# A nanobody interface on a DUF2188 domain-containing protein

A leucine set between two aspartates on one face of a helix marked the site studied on this target, a DUF2188 domain-containing protein from Alphaproteobacteria. The structures and all reported effects on binding were computational predictions, not experimental measurements.

Target sequence: MDGSPTKSRYYVVYDDGAWMIQCDGENSEPYMYRNDAFRDAVALAHLDGRNGRLADVIVQSEDDLFRPGWDSTRDSYPPPLVPEH

Starting nanobody: QVQLVESGGGLVQAGGSLRLSCAASGRTSSTSAMGWFRQAPGKEREIVGAISLSDGSTYYADSVRGRVTISRDYAQNTVYLQMNSLKPEDTAVYYCAALREVLGRILTEAGSPAYWGQGTQVTVSS

In silico complex, binder last:
């Protein structure tokens, strides 16, 4: 621990045909679309931020690499809408 | 589509009590919790409290903690908000909302609900 509050990390991952949110070894229900999982992960991270806990969301990209998607210290809530269909 | 109908609002004296009801009907495939928000004139809509439809756990905002209770009637698909020790600052339009529960937590941000009721006015006179 780097002397900061514990940071919650929410991973938006694709596995076995569905998107899900992973945090601390637990998986959410499956989502059909990445953006739906992303919005819910950001909502969870934002609630942690309002409770004084650092939080971020890490998203699996189309190339299977994981990239930062949202951070409670830098980004606004709600995140910008992204077209999906 | 989900329809949410609030009832029970009205005028009440400070220190009094009021019970709001929210009847839900229609398809609720993405809904795993229900909650109450309120909006006072000139303020943003804020969470009052919520209840998980899966396990009955509750959440209450600090501004109302100890003064409100949320309960549900499983048979009638109805959620109640019992408000006690009402104060003039509780004056607002109260909205029922269908909420999501993810990783065991109810998403209580005002931007999260997919469905809202039309609102019921609560006015607390001093």
């Amino acid at each position: 621990m780097d002397g900061s509050p514990t940071k919650s990390r929410y991973y938006v991952v694709y596995d076995d045909g569905a998107w899900m949110i992973q945090c601390d070894g637990e998986n959410s229900e499956p989502y059909m679309y990445r953006n739906d999982a992303f919005r819910d992960a950001v909502a969870l991270a934002h609630l942690d931020g309002r409770n004084g806990r650092l939080a971020d969301v890490i998203v699996q990209s189309e190339d299977d690499l994981f990239r930062p998607g949202w951070d409670s210290t830098r980004d606004s809530y709600p995140p910008p809408l992204v077209p999906e269909h | 589509q989900v329809q949410l109908v609030e009832s029970g609002g009205g005028l009440v004296q400070a220190g009094g009590s009021l019970r709001l009801s929210c009847a839900a009907s229609g398809r609720t495939s993405s809904t795993s919790a229900m909650g109450w928000f309120r909006q006072a004139p000139g303020k943003e809509r804020e969470i009052v409290g919520a209840i998980s439809l899966s396990d009955g756990s509750t959440y209450y905002a600090d501004s109302v903690r100890g003064r409100v209770t949320i309960s549900r009637d499983y048979a009638q698909n109805t959620v109640y908000l019992q408000m006690n020790s009402l104060k003039p600052e509780d004056t607002a339009v109260y909205y029922c909302a269908a909420l999501r529960e993810v990783l065991g937590r109810i998403l209580t941000e005002a931007g999260s609900p997919a469905y809202w009721g039309q609102g019921t006015q609560v006015t607390v006179s001093s």

Residues were numbered sequentially along each chain, without an antibody numbering scheme. The nanobody met that leucine, target Leu44, through Val102, Leu103, Arg105 and Leu107 of its CDR3 loop. Around them, binder Arg100 formed salt bridges with target Glu29 and Asp40, Arg105 with target Asp48, and Glu109 with target Arg50. Each mutant was built on and compared with the best design so far, termed the template.

## The edge at target Tyr77 and Pro78

The first mutant combined T108I and G111Y in CDR3 and was favored by the calculation. Binder Thr108 had only grazed target Leu47, whereas isoleucine packed against it. Likewise, Gly111 had scarcely reached target Tyr77, while the new tyrosine lay against both Tyr77 and Pro78. Either replacement could have contributed by covering nonpolar surface, and both entered the template.

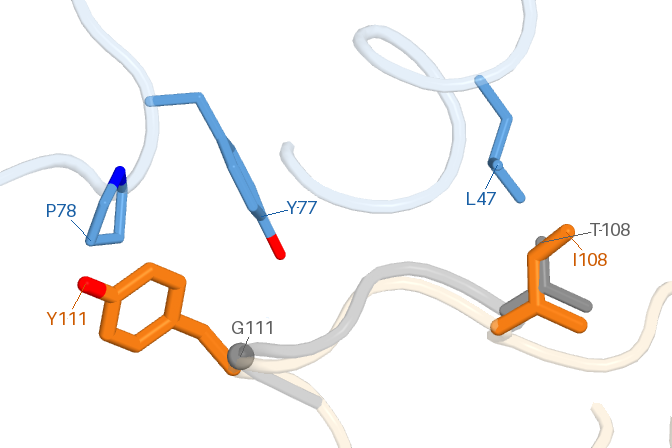
T108I and G111Y, with old side chains in gray, new ones in orange, and target Leu47, Tyr77 and Pro78 in blue. Throughout, dashed lines are the polar contacts of just the one model drawn; the discussion ignores those that don't recur across predictions.

Y111I was predicted to be deleterious, and the tyrosine was retained. Isoleucine made no lasting contact with the target, giving up the packing against Tyr77 and Pro78, although a backbone hydrogen bond appeared between binder Glu109 and target Tyr77. Hydrophobicity alone seemed insufficient here without the reach and flat face of a ring.

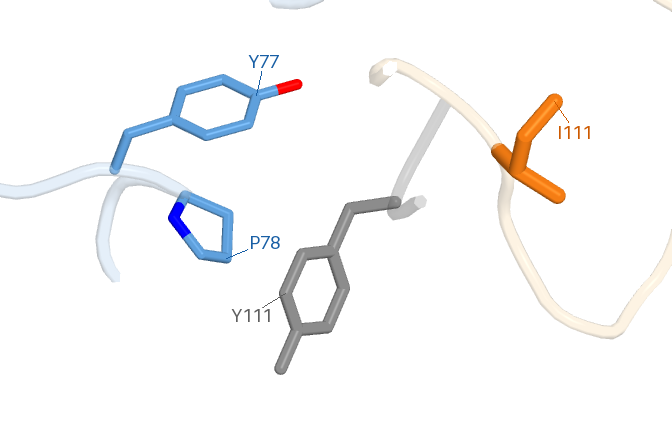
Y111I beside target Tyr77 and Pro78.

## The helix face around target Leu44

Together, V102I and L107Q were expected to hurt binding and were not kept. Ile102 rested on target Asp40 and Leu44 as valine had, but Gln107 only brushed the patch of Asp40, Ala43 and Leu44 that leucine had covered. Binder Glu109 lost target Leu47 and Arg50 while gaining a hydrogen bond to Tyr77, and binder Tyr111 exchanged Tyr77 for target Arg39. A polar amide probably suited the patch poorly, although its effect was not isolated.

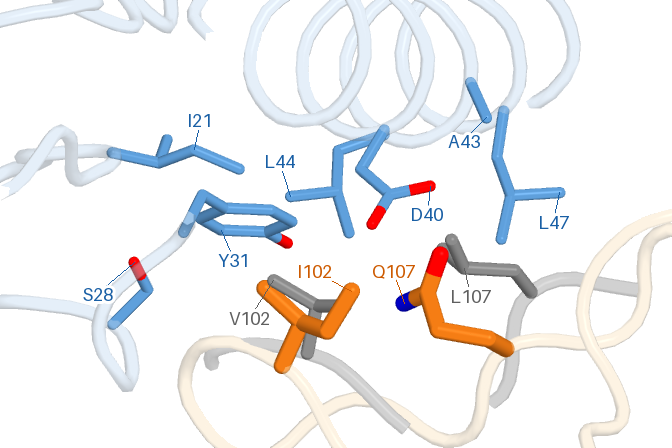
V102I and L107Q near target Asp40, Ala43 and Leu44.

The calculation strongly disfavored V102N with R105I, leaving the template unchanged. Both original residues had packed against target Leu44, and binder Arg105 had also made a hydrogen bond to target Tyr10 and a salt bridge with Asp48. The mutant could not be placed reliably on the target, so its contacts were unknown. Isoleucine could supply neither polar interaction, however, and asparagine was a less natural partner for a leucine.

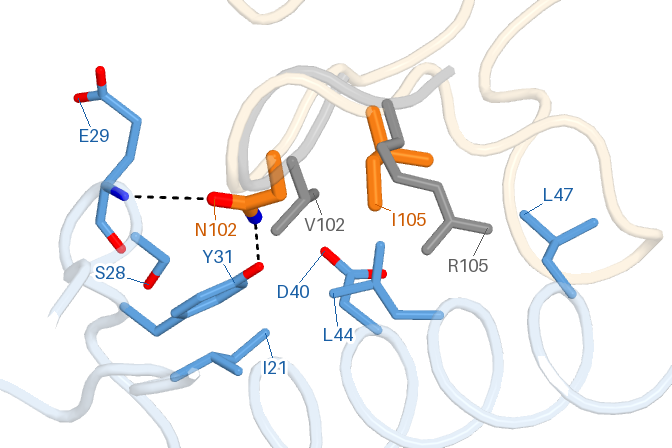
V102N and R105I with target residues including Asp40, Leu44 and Leu47.

A mutant carrying V102S and L107I was predicted to be damaging and was set aside. Ser102 traded valine's packing for a hydrogen bond to target Tyr31, and Ile107 kept target Asp40 and Leu44 but missed Ala43. The nanobody shifted, so that its Tyr59 met target Leu47 in place of Ile108 and Glu109. The latter also left target Arg50 and approached the like-charged Asp40. The new hydrogen bond apparently did not repay this rearrangement.

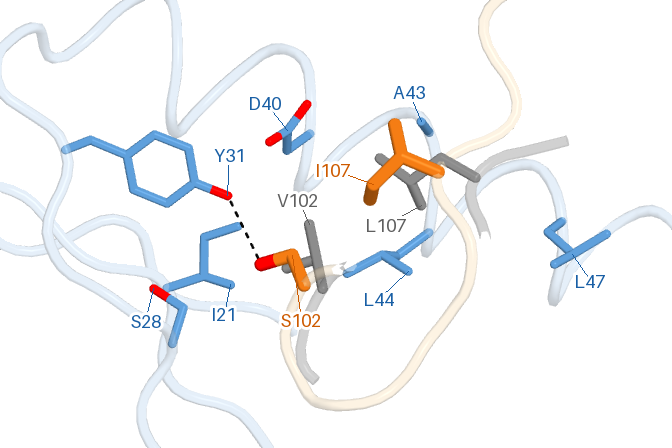
V102S and L107I near target Tyr31, Asp40, Ala43 and Leu44.

## Between the target helix and Tyr77

Pairing S52R in CDR2 with E109D in CDR3 was predicted to be neutral, and the template stood. Neither serine nor arginine at position 52 held a steady contact with the target. Binder Glu109 had lain against target His46, Leu47 and Tyr77 and paired with Arg50, whereas the shorter aspartate engaged only Tyr77, through packing and a hydrogen bond. Binder Leu103 also gained packing against target Leu44.

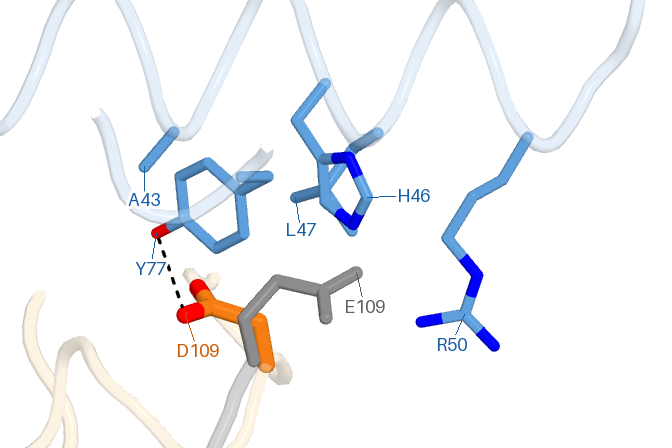
E109D among target His46, Leu47, Arg50 and Tyr77.

Made alone, E109D was predicted to be beneficial and was carried forward. Aspartate again exchanged the helix contacts, including the salt bridge, for a hydrogen bond to target Tyr77 while still packing against that residue. A short carboxylate may have fitted there at less cost in flexibility. The comparison also suggested that S52R had offset the gain, for reasons the contacts did not reveal.

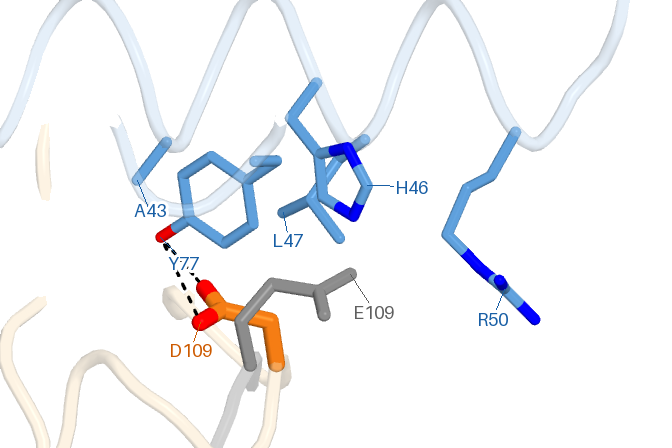
E109D with target Ala43, His46, Leu47, Arg50 and Tyr77.

## The strands and loop beside target Tyr10

The CDR3 replacements L103W and I106W were expected to hurt greatly, and neither was adopted. Binder Leu103 had nestled among target Tyr10, Ile21, Glu26, Asn27, Ser28 and Leu44. Tryptophan kept all but Glu26, added Gln22 and Cys23, and hydrogen-bonded to the Asn27 backbone. Position 106 only skimmed target Leu47 before and after. These contacts did not explain the result, though either bulky ring might have introduced strain.

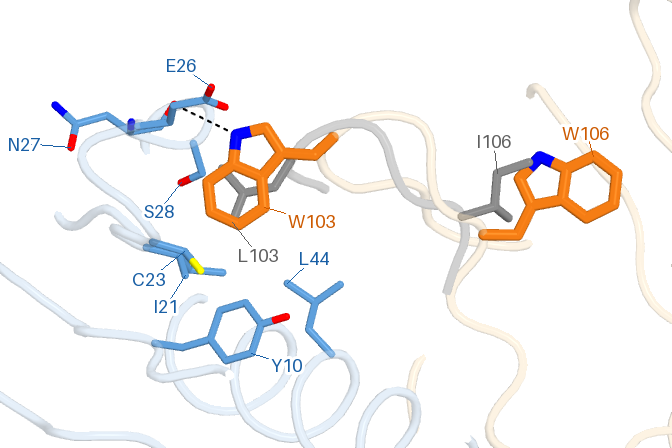
L103W and I106W with target residues including Tyr10, Ile21, Cys23 and Asn27.

## The periphery and target Arg50

S54R, in CDR2, was predicted to be tolerated without advantage, so serine remained. Neither side chain engaged the target consistently, and the added charge presumably lay too far away to matter.

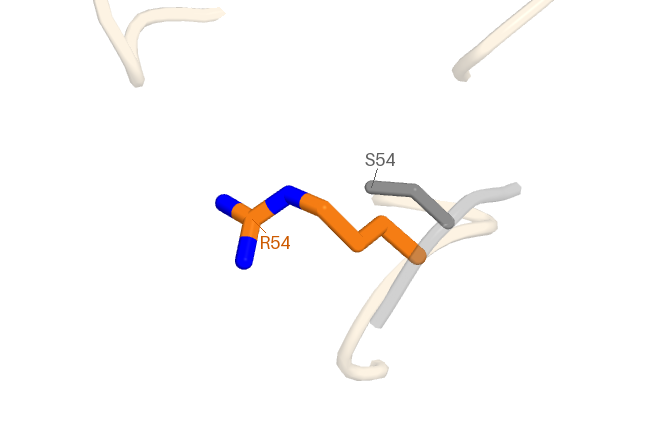
S54R, with no target residue near enough to be drawn.

Introducing A110E and A114D into CDR3 was predicted to be advantageous, and this mutant became the template. Neither alanine had made a stable target contact. Glu110 now formed a salt bridge with target Arg50, which had lost its binder partner through E109D, while Asp114 stayed out of contact. The restored charge pair was the likelier source of the gain, but the replacements were not examined separately.

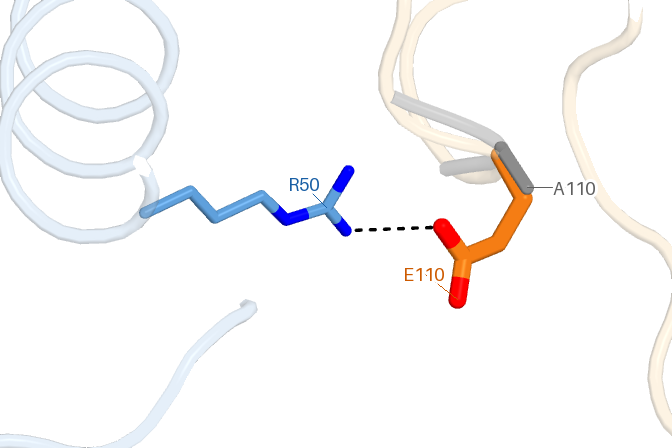
A110E opposite target Arg50.

## Along the target helix from Arg39 to Arg50

L107K combined with D109R was predicted to be highly deleterious and was discarded. In the template, Leu107 had covered target Asp40, Ala43 and Leu44, and Asp109 had hydrogen-bonded to target Tyr77. No dependable arrangement of the mutant complex emerged. Placing lysine on a largely nonpolar patch and exchanging a small acid for a long base were both plausible causes.

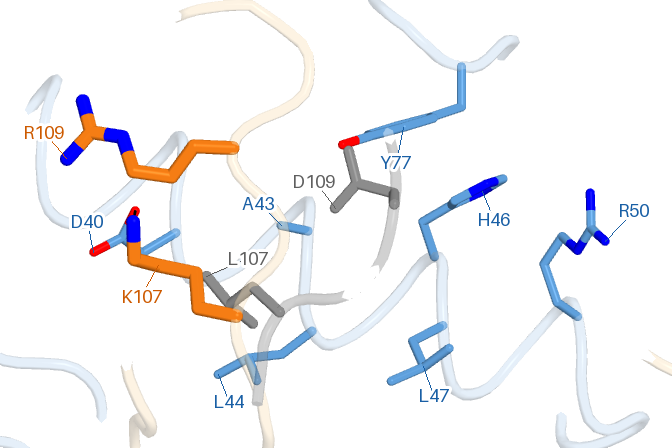
L107K and D109R with target residues including Asp40, Ala43, Leu44 and Tyr77.

The single replacement L107N was strongly disfavored by the calculation, and leucine stayed. Where leucine had packed against target Asp40, Ala43 and Leu44, asparagine made only glancing contact with these residues and Leu47. This mutant isolated position 107 and, consistent with the earlier mutants bearing glutamine, isoleucine or lysine there, suggested a preference for a nonpolar side chain of leucine's shape.

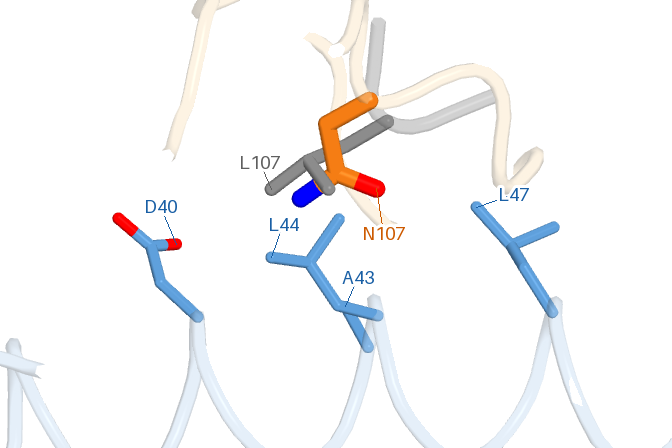
L107N facing target Asp40, Ala43, Leu44 and Leu47.

R105L and E110Q, made together, were expected to hurt and were not retained. Leu105 preserved the packing against target Leu44 but lost arginine's hydrogen bond to Tyr10 and salt bridge with Asp48. The uncharged Gln110 no longer held target Arg50. Charge pairing at this end of the helix therefore seemed useful, although the loss could not be divided between the two positions.

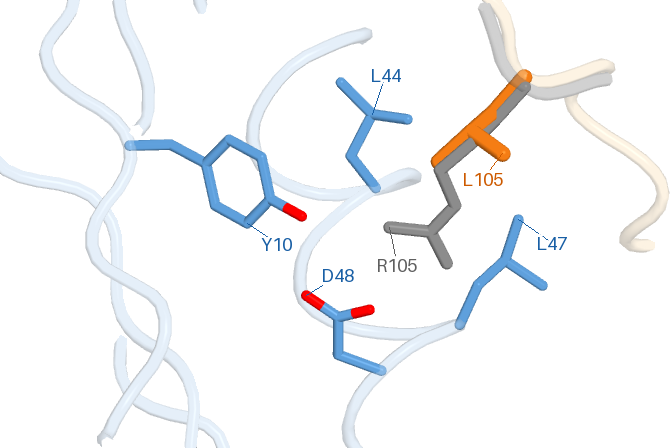
R105L near target Tyr10, Leu44, Leu47 and Asp48.

R100K, in CDR3, was disfavored by the calculation, so the template kept its arginine. Both side chains formed a salt bridge with target Asp40 and lay near the like-charged Arg39, leaving the difference unexplained by contacts. Arginine's broad guanidinium group may have offered the carboxylate better hydrogen-bonding geometry than lysine's amine.

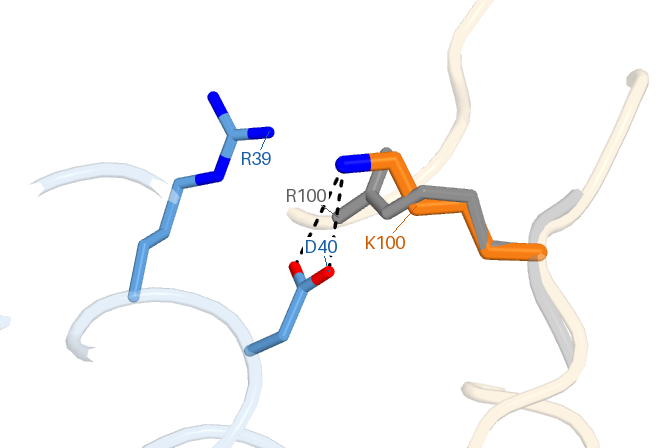
R100K beside target Arg39 and Asp40.

The mutant bearing D109S and E110D was predicted to be severely damaging and went no further. Ser109 still packed against target Tyr77 but lacked the hydrogen bond, and Asp110 lost the salt bridge with target Arg50, probably for want of reach. Binder Leu103 also lost contact with target Leu44, while binder Arg100 no longer lay close to target Arg39. Any relief from that repulsion appeared to be outweighed by the combined losses.

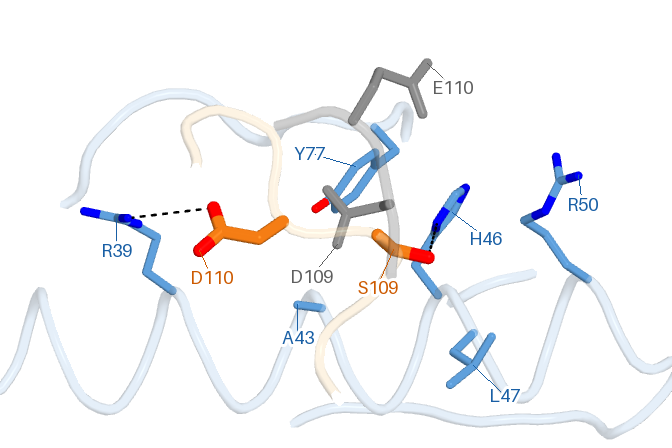
D109S and E110D with target residues including Arg39, Arg50 and Tyr77.

S112M, in CDR3, was expected to hurt substantially and was not taken up. Serine had lightly touched target Ala43 and Tyr77, whereas methionine packed against Arg39, Asp40 and Ala43. At the same time, the salt bridge between binder Glu110 and target Arg50 disappeared. The larger side chain may have won its contacts by displacing the neighboring stretch of CDR3.

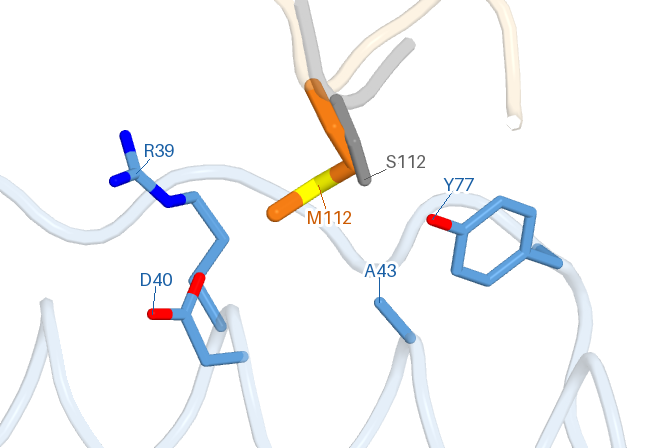
S112M among target Arg39, Asp40, Ala43 and Tyr77.

## The interface as a whole

The best design overall carried T108I, E109D, A110E, G111Y and A114D. The calculation favored it over the starting nanobody by a wide margin, and its interface was predicted with confidence.

Final nanobody: QVQLVESGGGLVQAGGSLRLSCAASGRTSSTSAMGWFRQAPGKEREIVGAISLSDGSTYYADSVRGRVTISRDYAQNTVYLQMNSLKPEDTAVYYCAALREVLGRILIDEYSPDYWGQGTQVTVSS

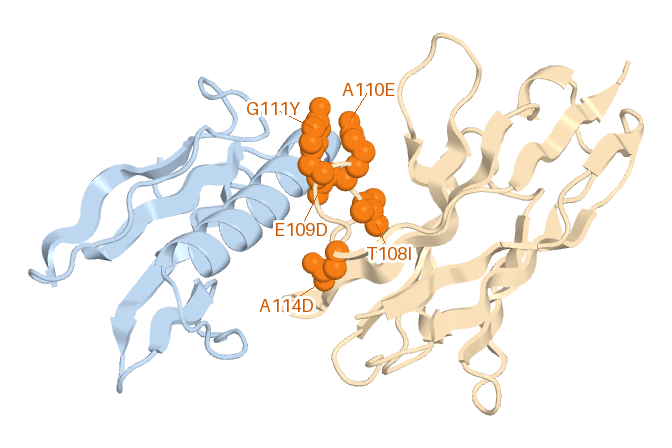
The final complex, with the target in pale blue, the binder in pale orange, and side chains that differ from the start as orange spheres.

The predictions favored a CDR3 that laid nonpolar side chains along the target helix: Val102 and Leu107 over target Asp40 and Leu44, Leu103 between Leu44 and the neighboring strands and loop, and Ile108 on target Leu47. Of these, leucine at 107 had the most direct support. Around this core they favored complementary charges on long side chains, with Arg100 facing target Asp40, Arg105 facing Asp48 and Glu110 facing Arg50. At target Tyr77 and Pro78, the preferred binder residues were a short, hydrogen-bonding aspartate at 109 and an aromatic ring at 111, with a small residue nearby at 112.

Single replacements argued against lysine at 100, asparagine at 107, isoleucine at 111 and methionine at 112. Paired replacements cautioned, less specifically, against polar residues at 102, tryptophans at 103 and 106, and the loss of the polar interactions made by 105, 109 and 110. Arginines added to CDR2 brought no predicted benefit, and larger side chains that reached more of the target were not reliably favored.